# Designing a minibinder against a Planctomycetaceae monooxygenase

The site on this antibiotic biosynthesis monooxygenase from Planctomycetaceae posed a mixed chemical problem. Leucines, prolines and other nonpolar residues lay among charged, mostly acidic side chains, so a binder had to cover greasy surface without stripping water from charges that it left unpaired. All structures and outcomes described here are predictions from a structural model, plausible but never checked by experiment.

Target sequence: MALSELHPLAQEVSAQLGDHQGEFHMLVRFQVRNEHGPQLLNAFKTPITETRKEEGNIGYRVVQLATSQETFVVLEHWRNLAALDSHLKQPYLATLLDNLEPILTEPPAVDVFIEK

Starting binder, 70 residues: QSERERRKKTPEIFKLTKESVRKKKSVEEVLELFLELGFISKEDIFFMKFLYAAYKYREELEEEEKKEKQ

Predicted structure:
């Protein structure tokens, strides 16, 4: 793998950040059926542990929408774009996606927020 | 799109993307496939890119590790 290539998702985030350098947040929304909440939470145990060890990660947590048992959001806080790019190249993300494949009901939605 | 349509689309996005990575297709070739099949929403494309990259990088790392053991 060419380590100098920017991950395709990081390219999209870069475009949204424009000239902004430094910290940003991402909210990534996952939808599952009600009975699959425990499976989603289990699937995120390793990603949570490993992501928090990454030097460029400031925060990474899974929360559930208070008004819907089917909606979970991963709250991500990154030091900079390079940190996100490095994170996106970790093999445990493929394992996460394998674990989510049988339970996701729609493509995840991503919102990018600039630190104020 | 209805919730039923979303549920059918999500498994197909997984399947198509994983097959494309196994066949060594570029992300641009996968995008062309998605456009041809009508998977054109912002969420479809974003998810395809996320899947593509995650599976490609794991596959490449595993191939690198095999070379180092030989």
């Amino acid at each position: 793998m060419a380590l100098s290539e920017l991950h395709p998702l990081a390219q999209e985030v870069s475009a949204q950040l424009g000239d902004h350098q430094g910290e940003f947040h991402m909210l990534v929304r996952f939808q599952v059926r009600n009975e699959h909440g425990p499976q989603l939470l289990n699937a995120f145990k390793t990603p949570i542990t490993e992501t928090r060890k990454e030097e460029g990660n400031i925060g990474y947590r899974v929360v559930q929408l208070a008004t819907s048992q089917e909606t979970f959001v991963v709250l991500e806080h990154w030091r900079n774009l390079a940190a996100l790019d490095s994170h996106l190249k970790q093999p445990y993300l493929a394992t996460l996606l394998d674990n989510l494949e049988p339970i996701l009901t729609e493509p995840p939605a991503v919102d990018v927020f600039i630190e104020k | 799109q209805s919730e039923r349509e979303r549920r059918k689309k999500t498994p197909e996005i997984f399947k198509l993307t994983k097959e494309s990575v196994r066949k060594k297709k570029s992300v641009e070739e996968v995008l062309e496939l998605f456009l041809e099949l009508g998977f054109i929403s912002k969420e479809d494309i974003f998810f395809m890119k996320f899947l593509y990259a995650a599976y490609k990088y794991r596959e490449e790392l595993e191939e690198e590790e095999k070379k180092e053991k030989q």

At the start, the binder's helix 1 ran along target residues Leu97 to Glu106. Its helix 3 laid Phe46, Phe47 and Phe50 across a nonpolar patch that included the target's Leu9, Leu88, Leu97, Pro107 and Val110. Each trial mutated the running best binder and was compared with it, and mutations were carried forward only where stated.

Trial 1. Arg7Ala/Thr10Val/Val27His was predicted to bind more tightly and became the running best. Ala7 removed a positive charge from beside the target's Arg33, probably easing repulsion. Val10 replaced a hydroxyl with a methyl, kept target Leu104 and Glu106, and added Pro107. On helix 2, His27 reached target Pro8, where valine had made no lasting contact. Any of these could have supplied the gain.

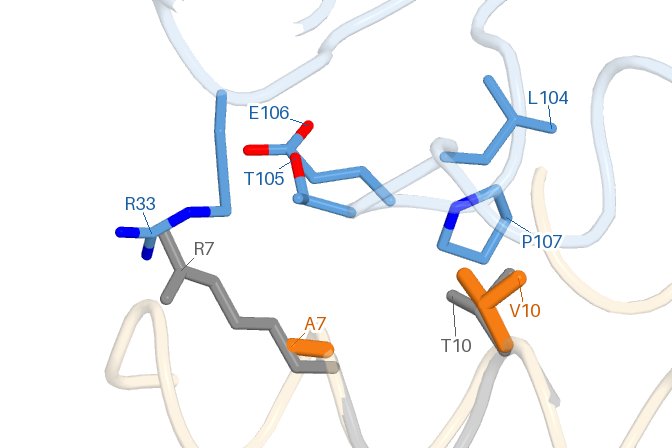
Thr10Val and Arg7Ala near target Arg33 and Leu104 to Pro107, with old side chains gray, new ones orange and target residues blue. Here and below, any dashes link polar atoms that lie close in one sampled model; the text counts only contacts that most of the models share.

Trial 2. Phe46Pro/Lys49Leu/Phe50Asn, all in helix 3, was predicted to bind more weakly. Pro46 kept the target's Val110 but left Leu9, and Leu49 exchanged a salt bridge to target Glu12 for contact with Leu9. Asn50 also met Leu9, giving up the target's Leu88, Leu93 and Leu97. In this background, the new contacts apparently did not repay the losses.

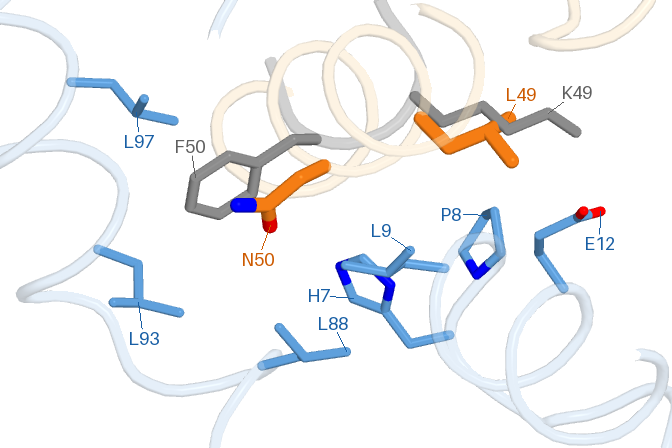
Lys49Leu and Phe50Asn with target Pro8, Leu9, Glu12, Leu88, Leu93 and Leu97.

Trial 3. With Phe47Trp/Leu51Phe/Tyr57Phe/Leu61Trp, the design was predicted to bind far worse. It could not be placed reliably on the target, so its contacts were unknown. Phe47 had rested against target Leu104, Pro107 and Pro108, and Leu51 against Leu97. Larger side chains may have overfilled that space.

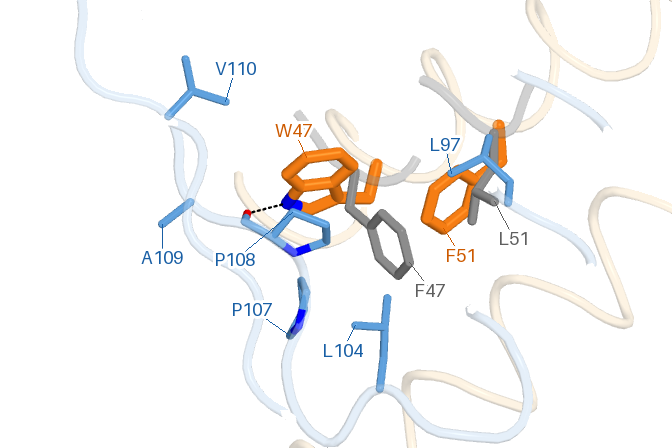
Phe47Trp and Leu51Phe beside target Leu97, Leu104, Pro107 and Pro108.

Trial 4. Phe46Tyr/Lys49Leu/Phe50Trp/Tyr57Gln left predicted binding about the same. Tyr46 hydrogen-bonded to target Gln16, Gln57 bonded to the backbone of target Lys89, and Trp50 reached the target's Phe30 and Leu96. Losses may have cancelled these gains, including the salt bridge to target Glu12 and contact with Leu88, Pro91 and Leu93.

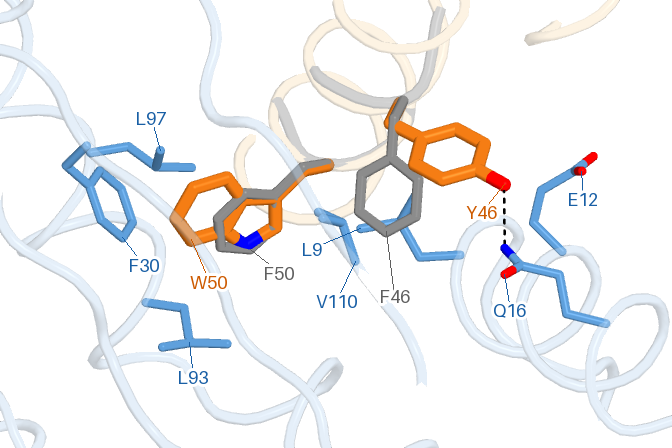
Phe50Trp and Phe46Tyr among target Leu9, Gln16, Phe30, Leu97 and Val110.

Trial 5. Phe50Leu/Leu51Phe was computed to be highly unfavorable, and no dependable bound structure emerged. Both original residues had touched the target's Leu97. Swapping them preserved composition, which suggested that shape mattered beyond greasiness. Leu51Phe was shared with trial 3, making it a suspect, though neither trial isolated it.

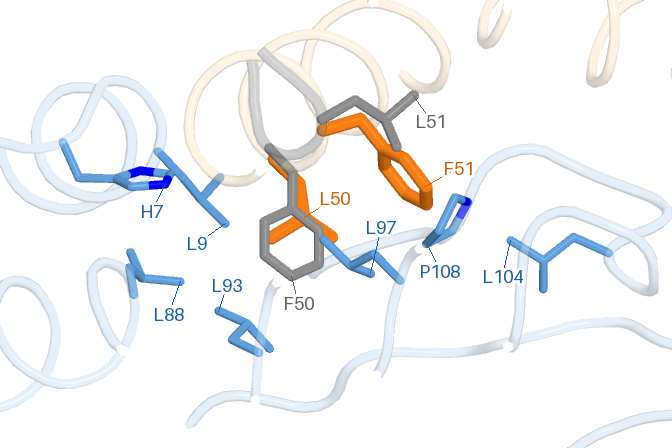
Phe50Leu and Leu51Phe near target Leu9, Leu88, Leu93 and Leu97.

Trial 6. Arg6Tyr/Glu43Gln/Phe46Asn was predicted to bind worse. Tyr6 gained the target's Pro107 but could not keep arginine's salt bridge to Glu106, and the small, polar Asn46 lost target Val110. A hydrogen bond from Gln43 to the backbone of target Pro107 seemed insufficient compensation.

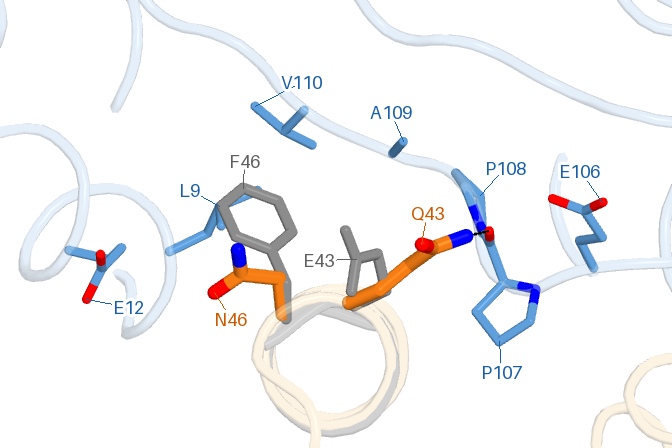
Glu43Gln and Phe46Asn with target Leu9 and Pro107 to Val110.

Trial 7. The Val10Ile/His27Val/Ala53Gln variant was predicted to bind much more weakly. Ile10 kept valine's partners, Val27 let go of target Pro8, and Gln53 picked Pro8 up. Elsewhere, contacts faded between binder Phe47 and target Leu104, and between binder Tyr57 and target Pro91. Added bulk may have shifted the binder, but the local contacts did not explain so large a drop.

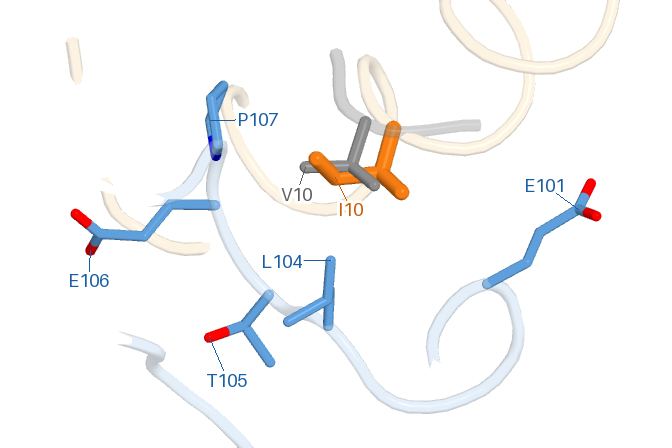
Val10Ile beside target Leu104, Glu106 and Pro107.

Trial 8. Glu43Lys/Met48Gln/Phe50Ile was computed to be unfavorable. Ile50 met the target's His7 and Leu9 in place of Leu88, Leu93 and Leu97, while Lys43 left target Ala109 and only grazed Pro107. Position 48 had no stable partner before or after. Withdrawal from the leucine cluster was one possible cause.

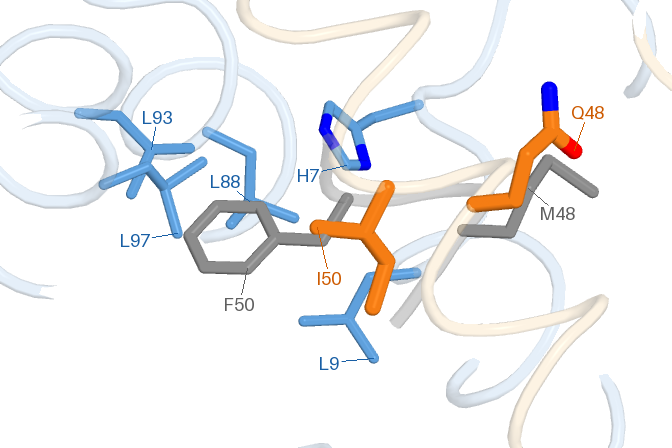
Phe50Ile and Met48Gln with target His7, Leu9, Leu88, Leu93 and Leu97.

Trial 9. After Ala7Met/Ala53His/Tyr57Phe/Glu60Lys, the binder was predicted to bind more weakly. Met7 settled against target Thr105, and His53 reached target Pro8 as the binder's His27 and Lys49 lost it, perhaps through crowding. Phe57 lost target Pro91. Lys60 gave up glutamate's hydrogen bond to the backbone of target Met1.

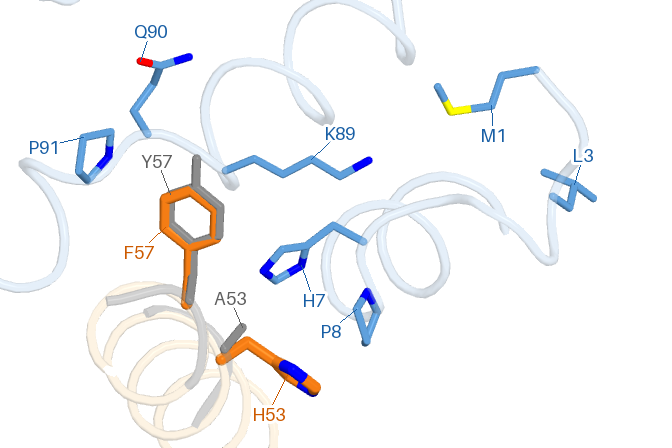
Tyr57Phe and Ala53His near target His7, Pro8, Lys89 and Pro91.

Trial 10. Glu43Lys/Ala53Gly was predicted to bind better, and both mutations were carried forward. Lys43 formed a salt bridge with target Glu106 and lay against Pro107, despite approaching the target's positive Arg29. Gly53 only brushed target His7 and Pro8, while binder Tyr52 gained Pro8. Removing the methyl may have let the helix settle, consistent with the poorer showing of larger residues at 53.

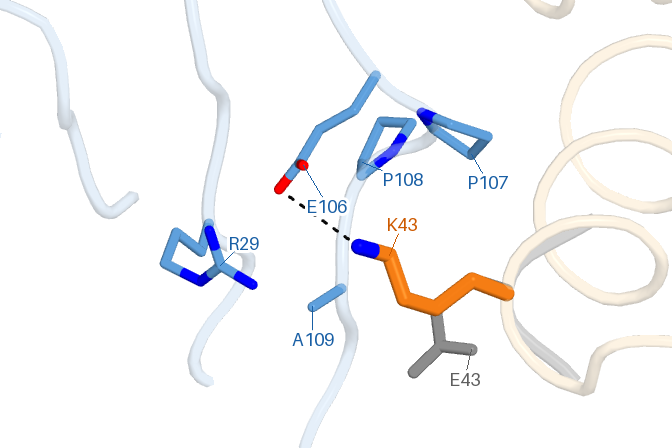
Glu43Lys with target Arg29, Glu106, Pro107 and Ala109.

Trial 11. Glu3His/Lys49His/Arg58Tyr was computed to be unfavorable. His3 replaced a like-charge approach to target Glu70 with a hydrogen bond to Glu106. However, His49 and Tyr58 surrendered salt bridges to the target's Glu12 and Asp98, and binder Lys43 lost its own to Glu106. The lost charge pairing plausibly outweighed the new packing.

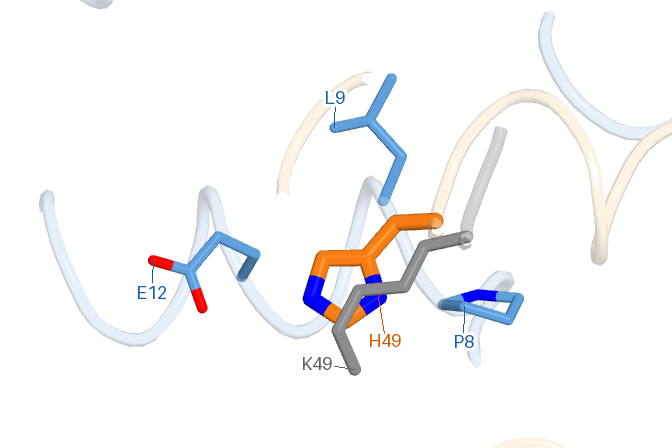
Lys49His beside target Pro8, Leu9 and Glu12.

Trial 12. Met48Phe/Tyr57Ile was predicted to bind about as well as the running best and was not kept. Phe48, like methionine, found no regular partner. Ile57 retained target Lys89 and traded His7 for Leu3, suggesting that this position did not require an aromatic ring.

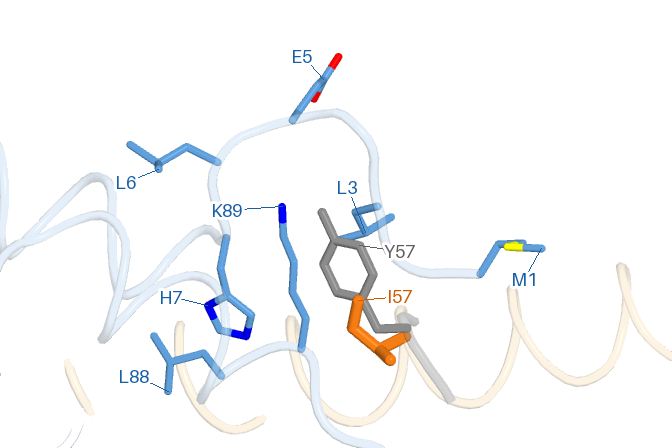
Tyr57Ile near target Leu3, His7 and Lys89.

Trial 13. Lys42Arg/Phe50Tyr/Ala54Arg/Leu61Ala was predicted to bind far worse, with no trustworthy placement on the target. Ala54 had sat against target Ala94, where arginine may not have fitted. Tyr50 would have brought a hydroxyl among the target's leucines, and Ala61 shortened the side chain that had reached target Pro91. The responsible change could not be identified.

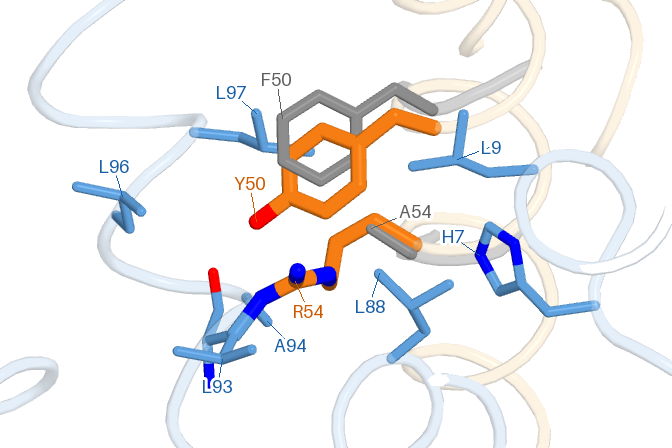
Phe50Tyr and Ala54Arg with target Leu9, Leu88, Ala94 and Leu97.

Trial 14. For His27Trp/Phe46Val/Arg58Phe, the computed effect was strongly unfavorable. Trp27 lost target Pro8, and the shorter Val46 lost target Leu9 while keeping Glu12 and Val110. Phe58 touched the target's Pro91 and Ala94 but could not pair with Asp98. As in trial 11, a ring seemed a poor substitute for that arginine.

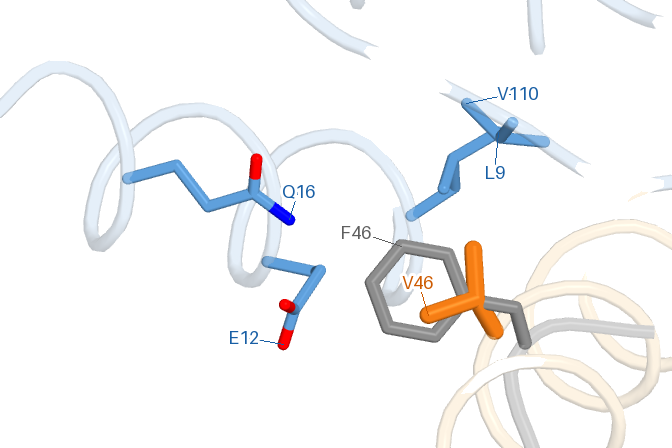
Phe46Val beside target Leu9, Glu12, Gln16 and Val110.

Trial 15. Asp44Glu/Tyr55Lys was predicted to bind much more weakly. Tyr55 had covered target Ala94 and Asp98 and hydrogen-bonded to the latter, whereas Lys55 offered only a salt bridge to Asp98. Glu44 gained target Pro107 as binder Lys43 lost it. Charge pairs pay a price for shedding water, and this one may have been worth less than the fitted ring.

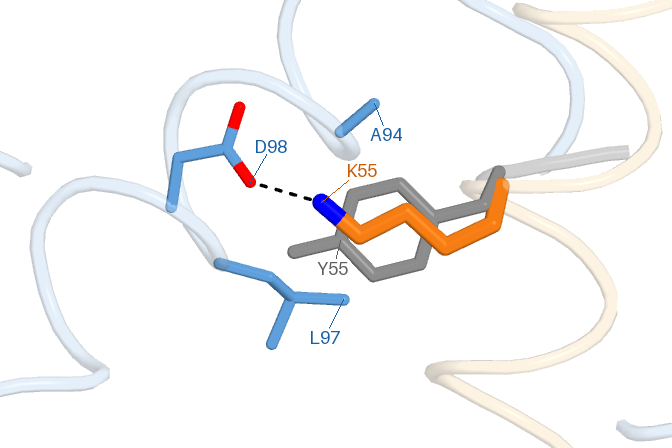
Tyr55Lys with target Ala94, Leu97 and Asp98.

Trial 16. Glu3Ser/Val10Gln/Tyr55Ile was computed to be very unfavorable, and the bound arrangement became uncertain. Gln10 put a longer, polar side chain where valine had nestled against target Glu106 and Pro107. Ile55 lacked the hydroxyl that had bonded to target Asp98. Either could have outweighed removing a negative charge near the target's Glu70.

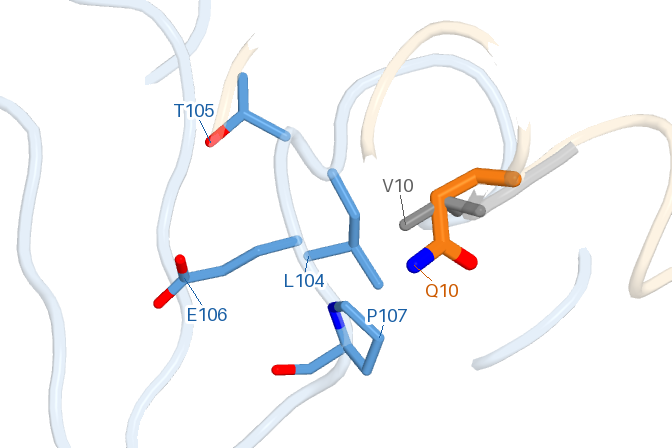
Val10Gln near target Leu104 to Pro107.

Trial 17. Pro11Lys/Phe46Pro/Lys49Leu/Phe50Asn was predicted to bind more tightly and became the running best. Pro46 held target Val110, Leu49 spread over target Pro8, Leu9 and Glu12 without the former salt bridge, and Asn50 kept only Leu9. Lys11 skimmed the target's Glu101 and Pro102, and binder Glu3, Phe14 and Asp44 gained packing. The same helix 3 mutations had been unfavorable in trial 2, so the reversal presumably came from Lys11, the inherited Lys43 and Gly53, or their combination. The contacts did not reveal how.

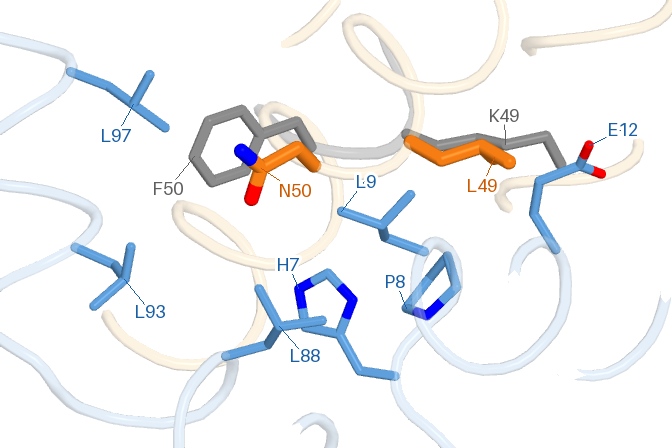
Lys49Leu and Phe50Asn among target Pro8, Leu9, Glu12, Leu88 and Leu97.

Trial 18. Arg4Asp/Met48Phe/Glu60Met was computed to be favorable and was carried forward. Asp4 formed a salt bridge with the target's Arg33, where Arg4 had lacked a lasting partner. Phe48 stayed clear of the target, and Met60, like glutamate, only grazed target Met1. The charge reversal was the likeliest contributor, although binder Lys11 also closed on target Pro102.

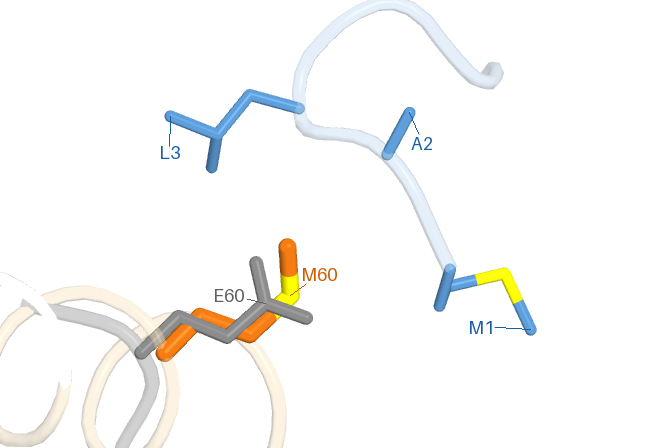
Glu60Met beside target Met1, Ala2 and Leu3.

Trial 19. Asp44Asn/Tyr57Arg/Leu61His made little difference to predicted binding and was not adopted. Asn44, whose amide can donate hydrogen bonds, engaged the backbone of target Pro107 and Pro108. This may have been offset by Arg57 bringing a like charge near target Lys89 and by His61 losing target Pro91.

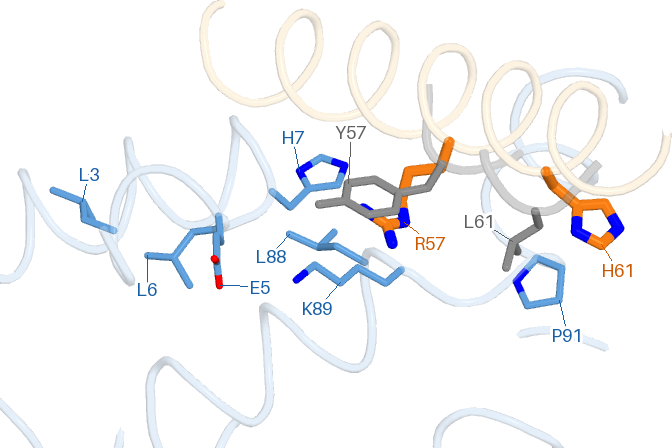
Tyr57Arg and Leu61His with target His7, Lys89 and Pro91.

The best design overall came from trial 18 and combined the mutations of trials 1, 10, 17 and 18. It was predicted to bind far better than the starting binder, with a confidently modelled interface.

Final sequence: QSEDERAKKVKEIFKLTKESVRKKKSHEEVLELFLELGFISKKDIPFFLNLYGAYKYREMLEEEEKKEKQ

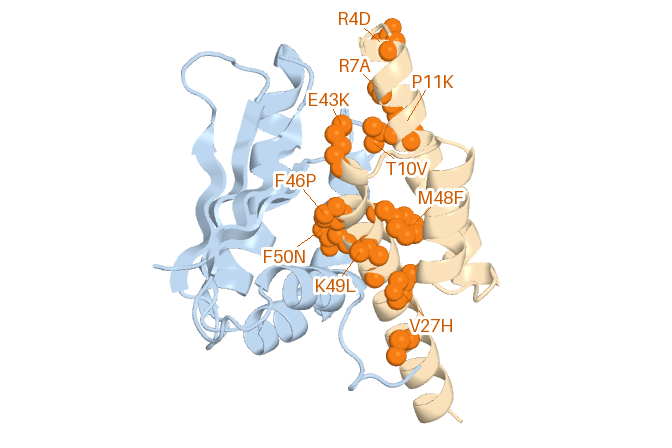
The whole final complex, with the target pale blue, the binder pale orange and side chains that differ from the start as orange spheres.

On the binder's helix 1, the predictions favored compact nonpolar residues at 7 and 10 against the target's Leu104 to Pro107 loop. They also favored acid over base near target Arg33, which paired with binder Glu3 and Asp4. Binder Phe14 covered target Leu97 and Leu104, and Lys18 paired with target Asp98 and Glu101, though neither position was varied. On helix 2, histidine at 27 reached target Pro8 where valine and tryptophan did not.

On helix 3, the favored designs kept Phe47 on target Pro107 and Pro108, Leu51 on target Leu97, small residues at 53 and 54, and both Tyr55 and Arg58 at target Ala94 and Asp98. Positions 46, 49 and 50 depended on context, with proline, leucine and asparagine favored only alongside Lys11, Lys43 and Gly53. Positions 48 and 57 appeared more tolerant. The predictions disfavored sets of mutations that enlarged 10, 47, 51, 53 or 54, or that replaced Tyr55 or Arg58. Because mutations always came in groups, each of these single-position preferences remained an inference.